Mutating a minibinder against a MoaD/ThiS family protein

The target is a MoaD/ThiS family protein from Streptosporangiales: MATGKIRYWAAAKEAAGVAEETYEAVTLGELMTKITQNRADLAHVVRRCSFLVDGSPVGKRPHDDVVLGDGATVEVLPPFAGG

The starting binder has 94 residues: GLSAQQRRNINNLLFMAESHAMVVARGLREPRPDVRKLRRDLANFATYIEVFEARIREFDADASDAERRFFERKLRRLKRLLRRYRRRIRRLAQ

Predicted complex (target, then binder):
């Protein structure tokens, strides 16, 4: 079982209501499911976010394929809209 | 000192911040700089600096003095670049 911290930035922080929280999850997909339960605003924002796992970008990989190592820190970065 | 996982984490964030600095720098060198894109790239650069800075603070208790000084030096340089690029982009927008 992997535990770690997830951190929210900008609009994701506003939607989550906290800057960070601990998690227990094996994959990024599982983590996304857990953090969006009963959080409609966060669920909406997260769909447009980029993610870092221990500083490394996830990119376009399916979230269920992204395995979280023990202690992994996940950063949630919403996109910045063009001008 | 920092653990191997901690070092990997913070070095990845440093690399990401430096990479975003280079993206802004490249955009500023274009013959016809795209101000909208530059503003987006600058915002991304600023955000990665904030993420990097937060990780420095989180790992502070575990870091050696040498590790702390190294990452603080990198952070100061990145903040100087951010200020410089922000000024240049503002001038292009006028």
């Amino acid at each position: 079982m992997a535990t770690g911290k997830i951190r929210y930035w900008a609009a994701a922080k506003e939607a989550a209501g906290v800057a960070e929280e601990t998690y227990e999850a094996v994959t990024l997909g599982e983590l996304m499911t857990k953090i969006t339960q009963n959080r409609a605003d966060l669920a909406h924002v997260v769909r447009r976010c980029s993610f870092l796992v221990d500083g490394s970008p996830v990119g376009k990989r399916p979230h269920d394929d992204v395995v979280l190592g023990d202690g992994a820190t996940v950063e949630v970065l919403p996109p910045f809209a063009g001008g | 000192g920092l653990s191997a996982q901690q070092r990997r984490n913070i070095n990845n964030l440093l690399f990401m911040a430096e990479s975003h600095a280079m993206v802004v720098a490249r955009g500023l060198r274009e013959p016809r700089p795209d101000v909208r894109k530059l503003r987006r790239d600058l915002a991304n650069f600023a955000t990665y600096i904030e993420v990097f800075e937060a990780r420095i603070r989180e790992f502070d208790a575990d870091a050696s003095d040498a590790e702390r000084r190294f990452f603080e030096r990198k952070l100061r340089r990145l903040k100087r670049l951010l200020r410089r690029y922000r000024r240049r982009i503002r001038r292009l927008a006028q």

The site spans a face of the target's strands, including W9, L52, E75 and L77, the loop from D54 to P57, and the tail from P78 to G83. The binder's first helix lies against the loop, while its second crosses the strands and tail. All structures and outcomes here are computed rather than measured, and real binding may differ. Each round mutates the parent sequence, meaning the best design so far.

Round 1 pairs N12→K with A43→I, and predicted affinity falls sharply. In the parent, binder N12 hydrogen-bonds to the backbone of target D54 and rests on G55, while binder A43 touches target F80. The variant cannot be placed reliably on the target, so there are no new contacts to show which mutation is responsible.

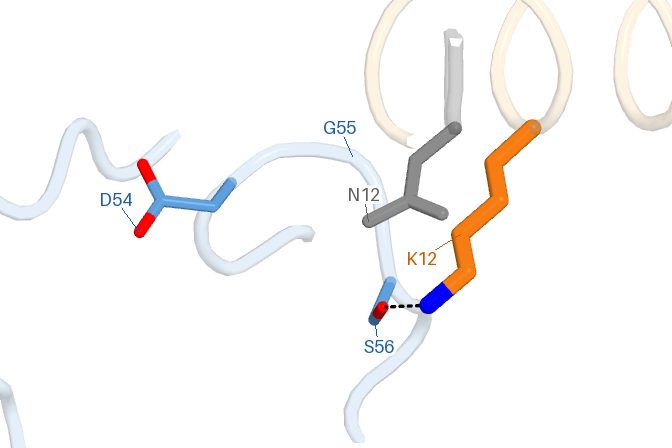
Binder N12→K near target D54, G55 and S56, with the old side chain gray, the new one orange and target residues blue. Each close-up shows one of several predicted models, with close polar atoms joined by dashes; the description keeps to bonds found in a majority of the models.

In round 2, our model suggests that A43→F with T47→F leaves recognition of the target about the same. Binder position 43 still touches target F80, while position 47 trades F80 for target W9 and L77. The larger rings may simply exchange one useful contact for another. The parent sequence stays.

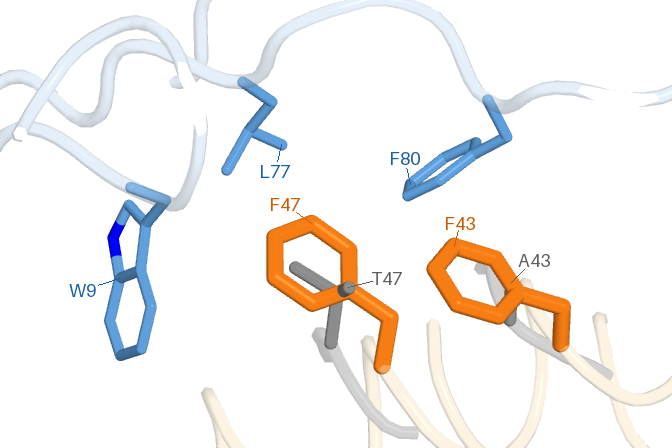
Binder A43→F and T47→F with target W9, L77 and F80.

For round 3's A43→R and V51→I variant, predicted binding is stronger than for the parent sequence. Binder R43 keeps the contact with target F80 and adds a hydrogen bond to the A81 backbone. Binder I51, a carbon larger than valine, reaches target L77 as well as W9 and E75. Either change could account for the gain, and both are carried forward.

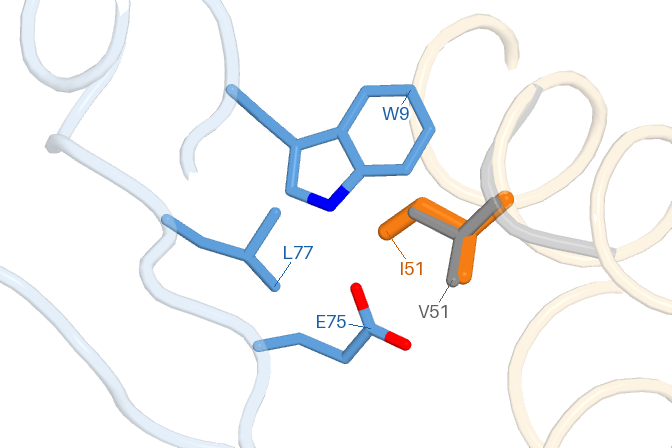
Binder V51→I with target W9, E75 and L77.

Round 4 examines L13→V, and modelled binding is greatly diminished. Binder L13 lies against target G55, where the absence of a side chain allows a close approach. Valine is shorter and less suited to a helix, which might disturb that fit, but the variant has no dependable bound structure to confirm this. Leucine stays.

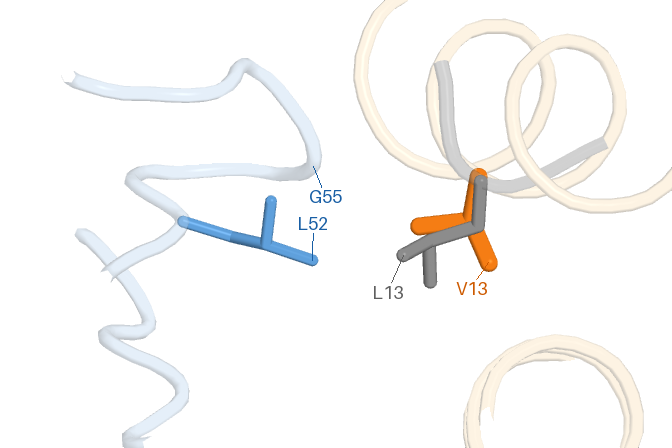
Binder L13→V with target L52 and G55.

In round 5, the computed verdict on N12→S with R43→Y is a loss. Binder S12 hydrogen-bonds to the backbone of target G55 instead of D54, and binder Y43 touches target F80 without bonding to A81. Binder Q5 and N9 also lose hydrogen bonds to target D70 and D54, respectively, suggesting a less secure first helix. Neither mutation is kept.

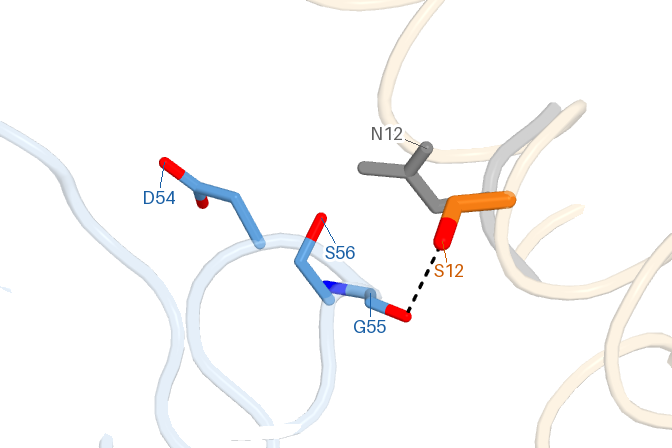
Binder N12→S with target D54, G55 and S56.

Taken together, M16→R and R39→P in round 6 are predicted to disfavor binding. Binder R16 touches target P57 as methionine does, but P39 gives up arginine's contacts with target G82 and G83. Proline also lacks the backbone hydrogen that helical bonding needs, making it a plausible culprit, though untested alone. The pair is dropped.

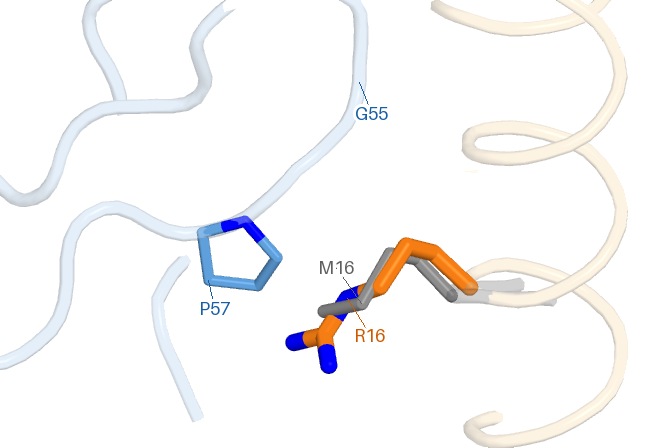
Binder M16→R with target G55 and P57.

Round 7 makes Q5→L, and predicted affinity declines. The amide of binder Q5 hydrogen-bonds to target D54 and the backbone of D70. Leucine's side chain can form neither bond and finds no lasting contact of its own. A new bond from binder N12 to target S56 apparently fails to compensate, so glutamine remains.

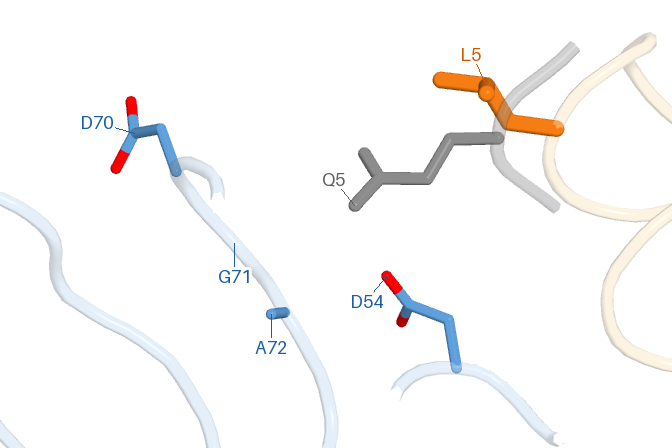
Binder Q5→L with target D54, D70, G71 and A72.

In round 8, our model suggests that N44→Y with A54→L greatly enhances recognition. Where binder N44 only touches target F80, Y44 lies against P79 and F80 and hydrogen-bonds to the F80 backbone. Binder A54 merely grazes target W9, whereas L54 meets both R7 and W9. Both larger side chains seem to cover surface that was underused, and both enter the parent sequence.

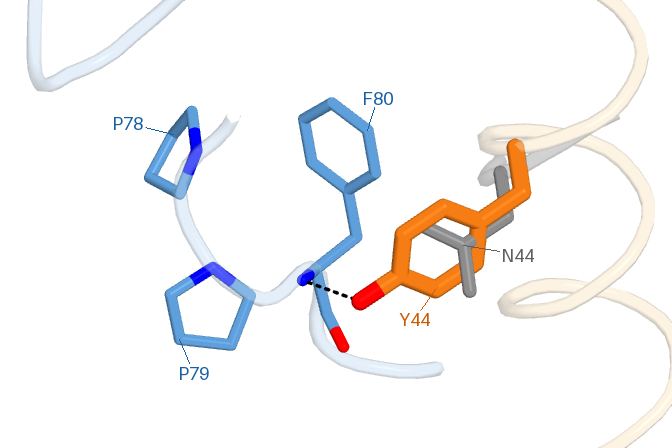
Binder N44→Y with target P78, P79 and F80.

For round 9's I51→M variant, modelled binding strength is higher than for the parent sequence. Binder M51 touches the same target residues, W9, E75 and L77, so its partners alone do not explain the gain. A flexible, unbranched chain may settle among them more easily, and binder Y44 now also reaches target L77. Methionine is adopted.

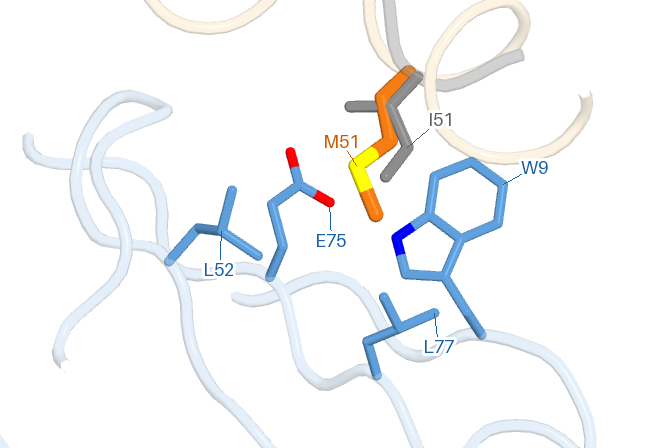
Binder I51→M with target W9, L52, E75 and L77.

Round 10 examines N12→H with R40→Q, and binding is expected to be much weaker. Binder H12 keeps the bond to the target D54 backbone and also touches S56. Binder Q40 retains its tail contacts and adds a bond to the target F80 backbone. These contacts do not explain the drop, although elsewhere binder Q5 loses target D70 and binder R36 loses target G83. The parent is unchanged.

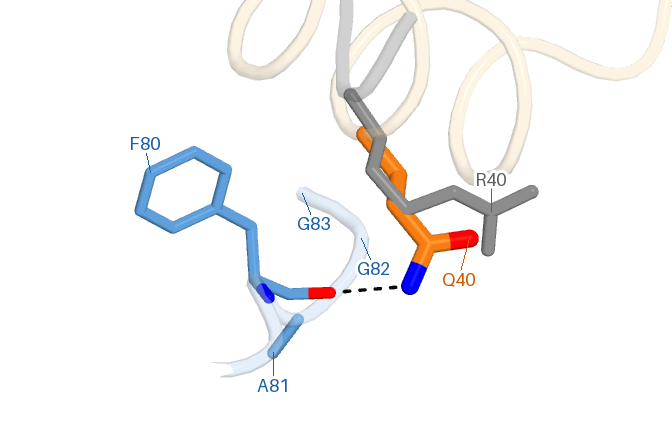
Binder R40→Q with target F80, A81, G82 and G83.

In round 11, the prediction for N12→D with L54→I is a loss of affinity. Binder I54 still meets target R7 and W9, but binder D12 no longer bonds to the target D54 backbone, and binder Q5 loses target D70. Aspartate lacks asparagine's hydrogen bond donor and brings negative charge to an acidic loop, which may contribute. Both mutations are set aside.

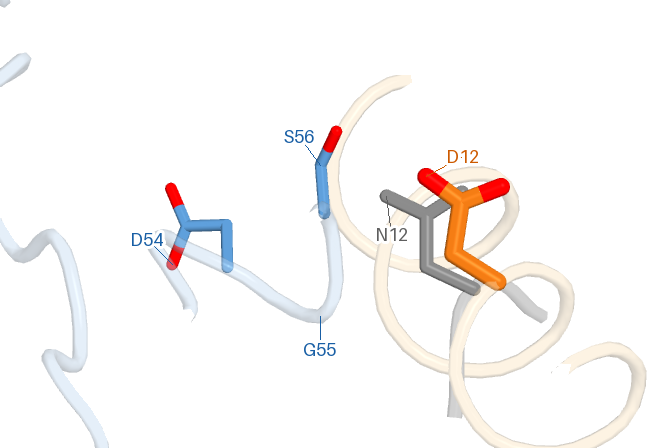
Binder N12→D with target D54, G55 and S56.

Taken on its own, Y48→N in round 12 is predicted to disfavor binding strongly. The ring of binder Y48 covers target L52 and L77, while the small, polar asparagine makes no consistent contact. Uncovering this hydrophobic patch probably accounts for the loss, and tyrosine is retained.

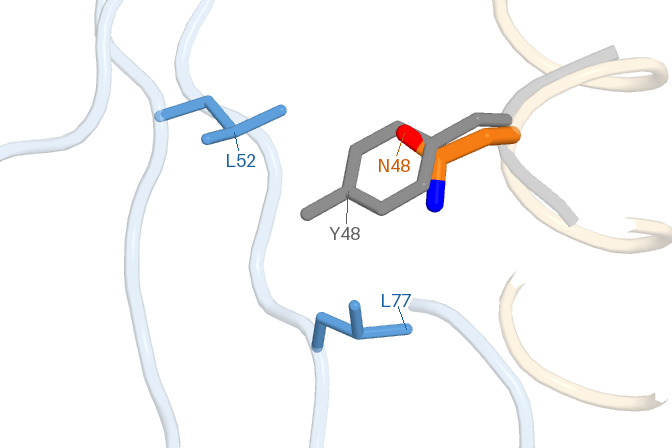
Binder Y48→N with target L52 and L77.

Round 13 restores a starting residue with M51→V, and predicted affinity goes down. Binder V51 touches target W9 and E75 but falls short of L77. Binder Y44 also loses target L77, and binder T47 loses target W9. This fits the idea that position 51 benefits from reach, and methionine stays.

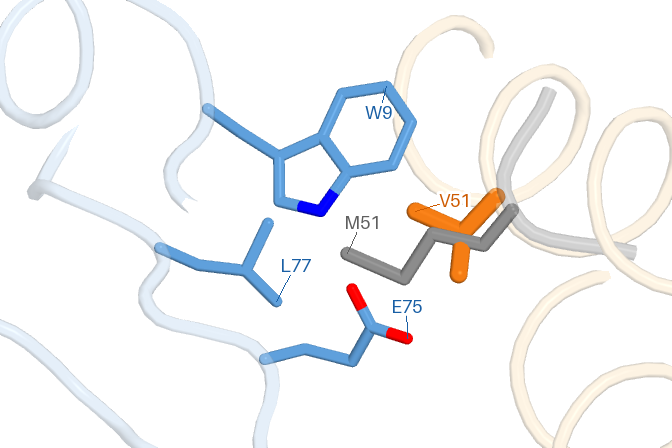
Binder M51→V with target W9, E75 and L77.

In round 14, our model suggests that N12→T with R36→T severely hinders recognition. Binder T12 stays on target G55 without the bond to D54, and binder position 36 shifts from target G83 to G82. Binder Q5 also loses its bonds to target D54 and D70, so weaker anchoring of the first helix is a likely factor. Neither mutation goes forward.

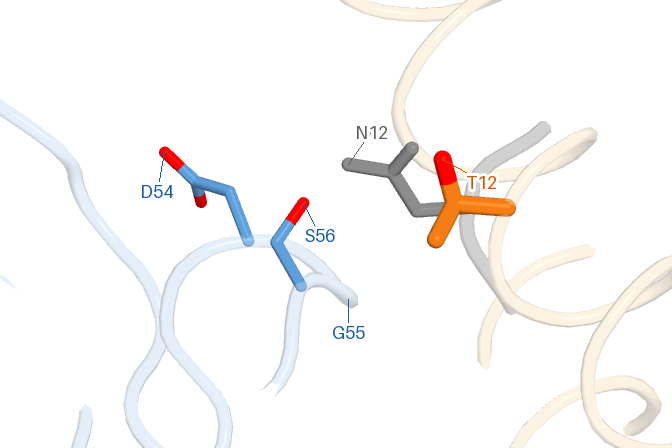
Binder N12→T with target D54, G55 and S56.

For round 15's Y44→N variant, computed binding strength is far lower than for the parent sequence. Binder N44 still touches target F80, but the backbone hydrogen bond and the contact with target L77 disappear. This reversal isolates one mutation from round 8 and shows that tyrosine matters in the model, while leaving the contribution of binder L54 unresolved. Tyrosine is kept.

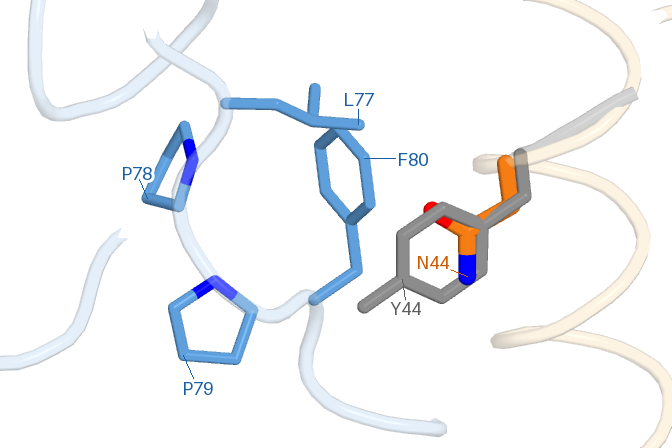
Binder Y44→N with target L77, P78, P79 and F80.

Round 16 examines L13→R, and modelled binding is greatly reduced. Binder R13 keeps the contact with target G55 and forms a salt bridge with E75, but it also approaches the positive target R7. Meanwhile, binder Q5 loses its bonds to target D54 and D70. Repulsion and lost anchoring seem to outweigh the salt bridge, so the parent stands.

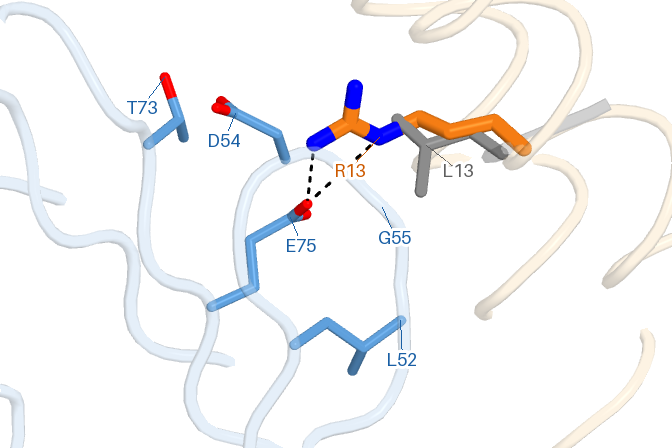
Binder L13→R with target L52, D54, G55, T73 and E75.

The best design comes from round 9, carries A43→R, N44→Y, V51→M and A54→L, and is predicted to bind far better than the start, with a confidently modelled interface: GLSAQQRRNINNLLFMAESHAMVVARGLREPRPDVRKLRRDLRYFATYIEMFELRIREFDADASDAERRFFERKLRRLKRLLRRYRRRIRRLAQ

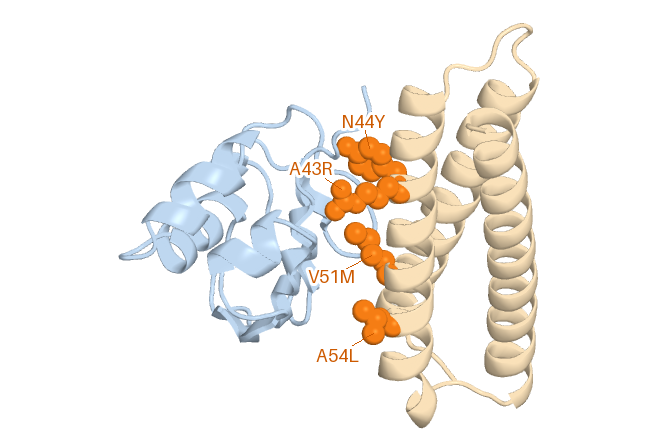
The final complex, with the target pale blue, the binder pale orange and side chains that differ from the start as orange spheres.

Against this target, the predictions favor a second helix that covers the strands and tail with sizeable, mostly hydrophobic side chains. Binder Y48 supplies a ring for target L52 and L77, and binder Y44 combines a ring with a hydrogen bond at target F80. At binder position 51, flexible methionine suits target W9, E75 and L77 better than valine or isoleucine. Binder R43 and L54 belong to improved pairs, but neither is tested alone. Binder R55 forms a salt bridge with target E75, as binder E58 does with target K5 and R7, though their importance is also untested.

On the first helix, the predictions favor keeping the amides of binder Q5, N9 and N12 around target D54, and binder L13 against target G55. Every replacement of binder N12 fares worse, although always alongside another mutation. The predictions argue against small polar residues at binder positions 44 and 48, leucine at 5, valine or arginine at 13, and probably proline within the second helix. A new contact is best judged together with the charges around it and the hydrogen bonds lost elsewhere.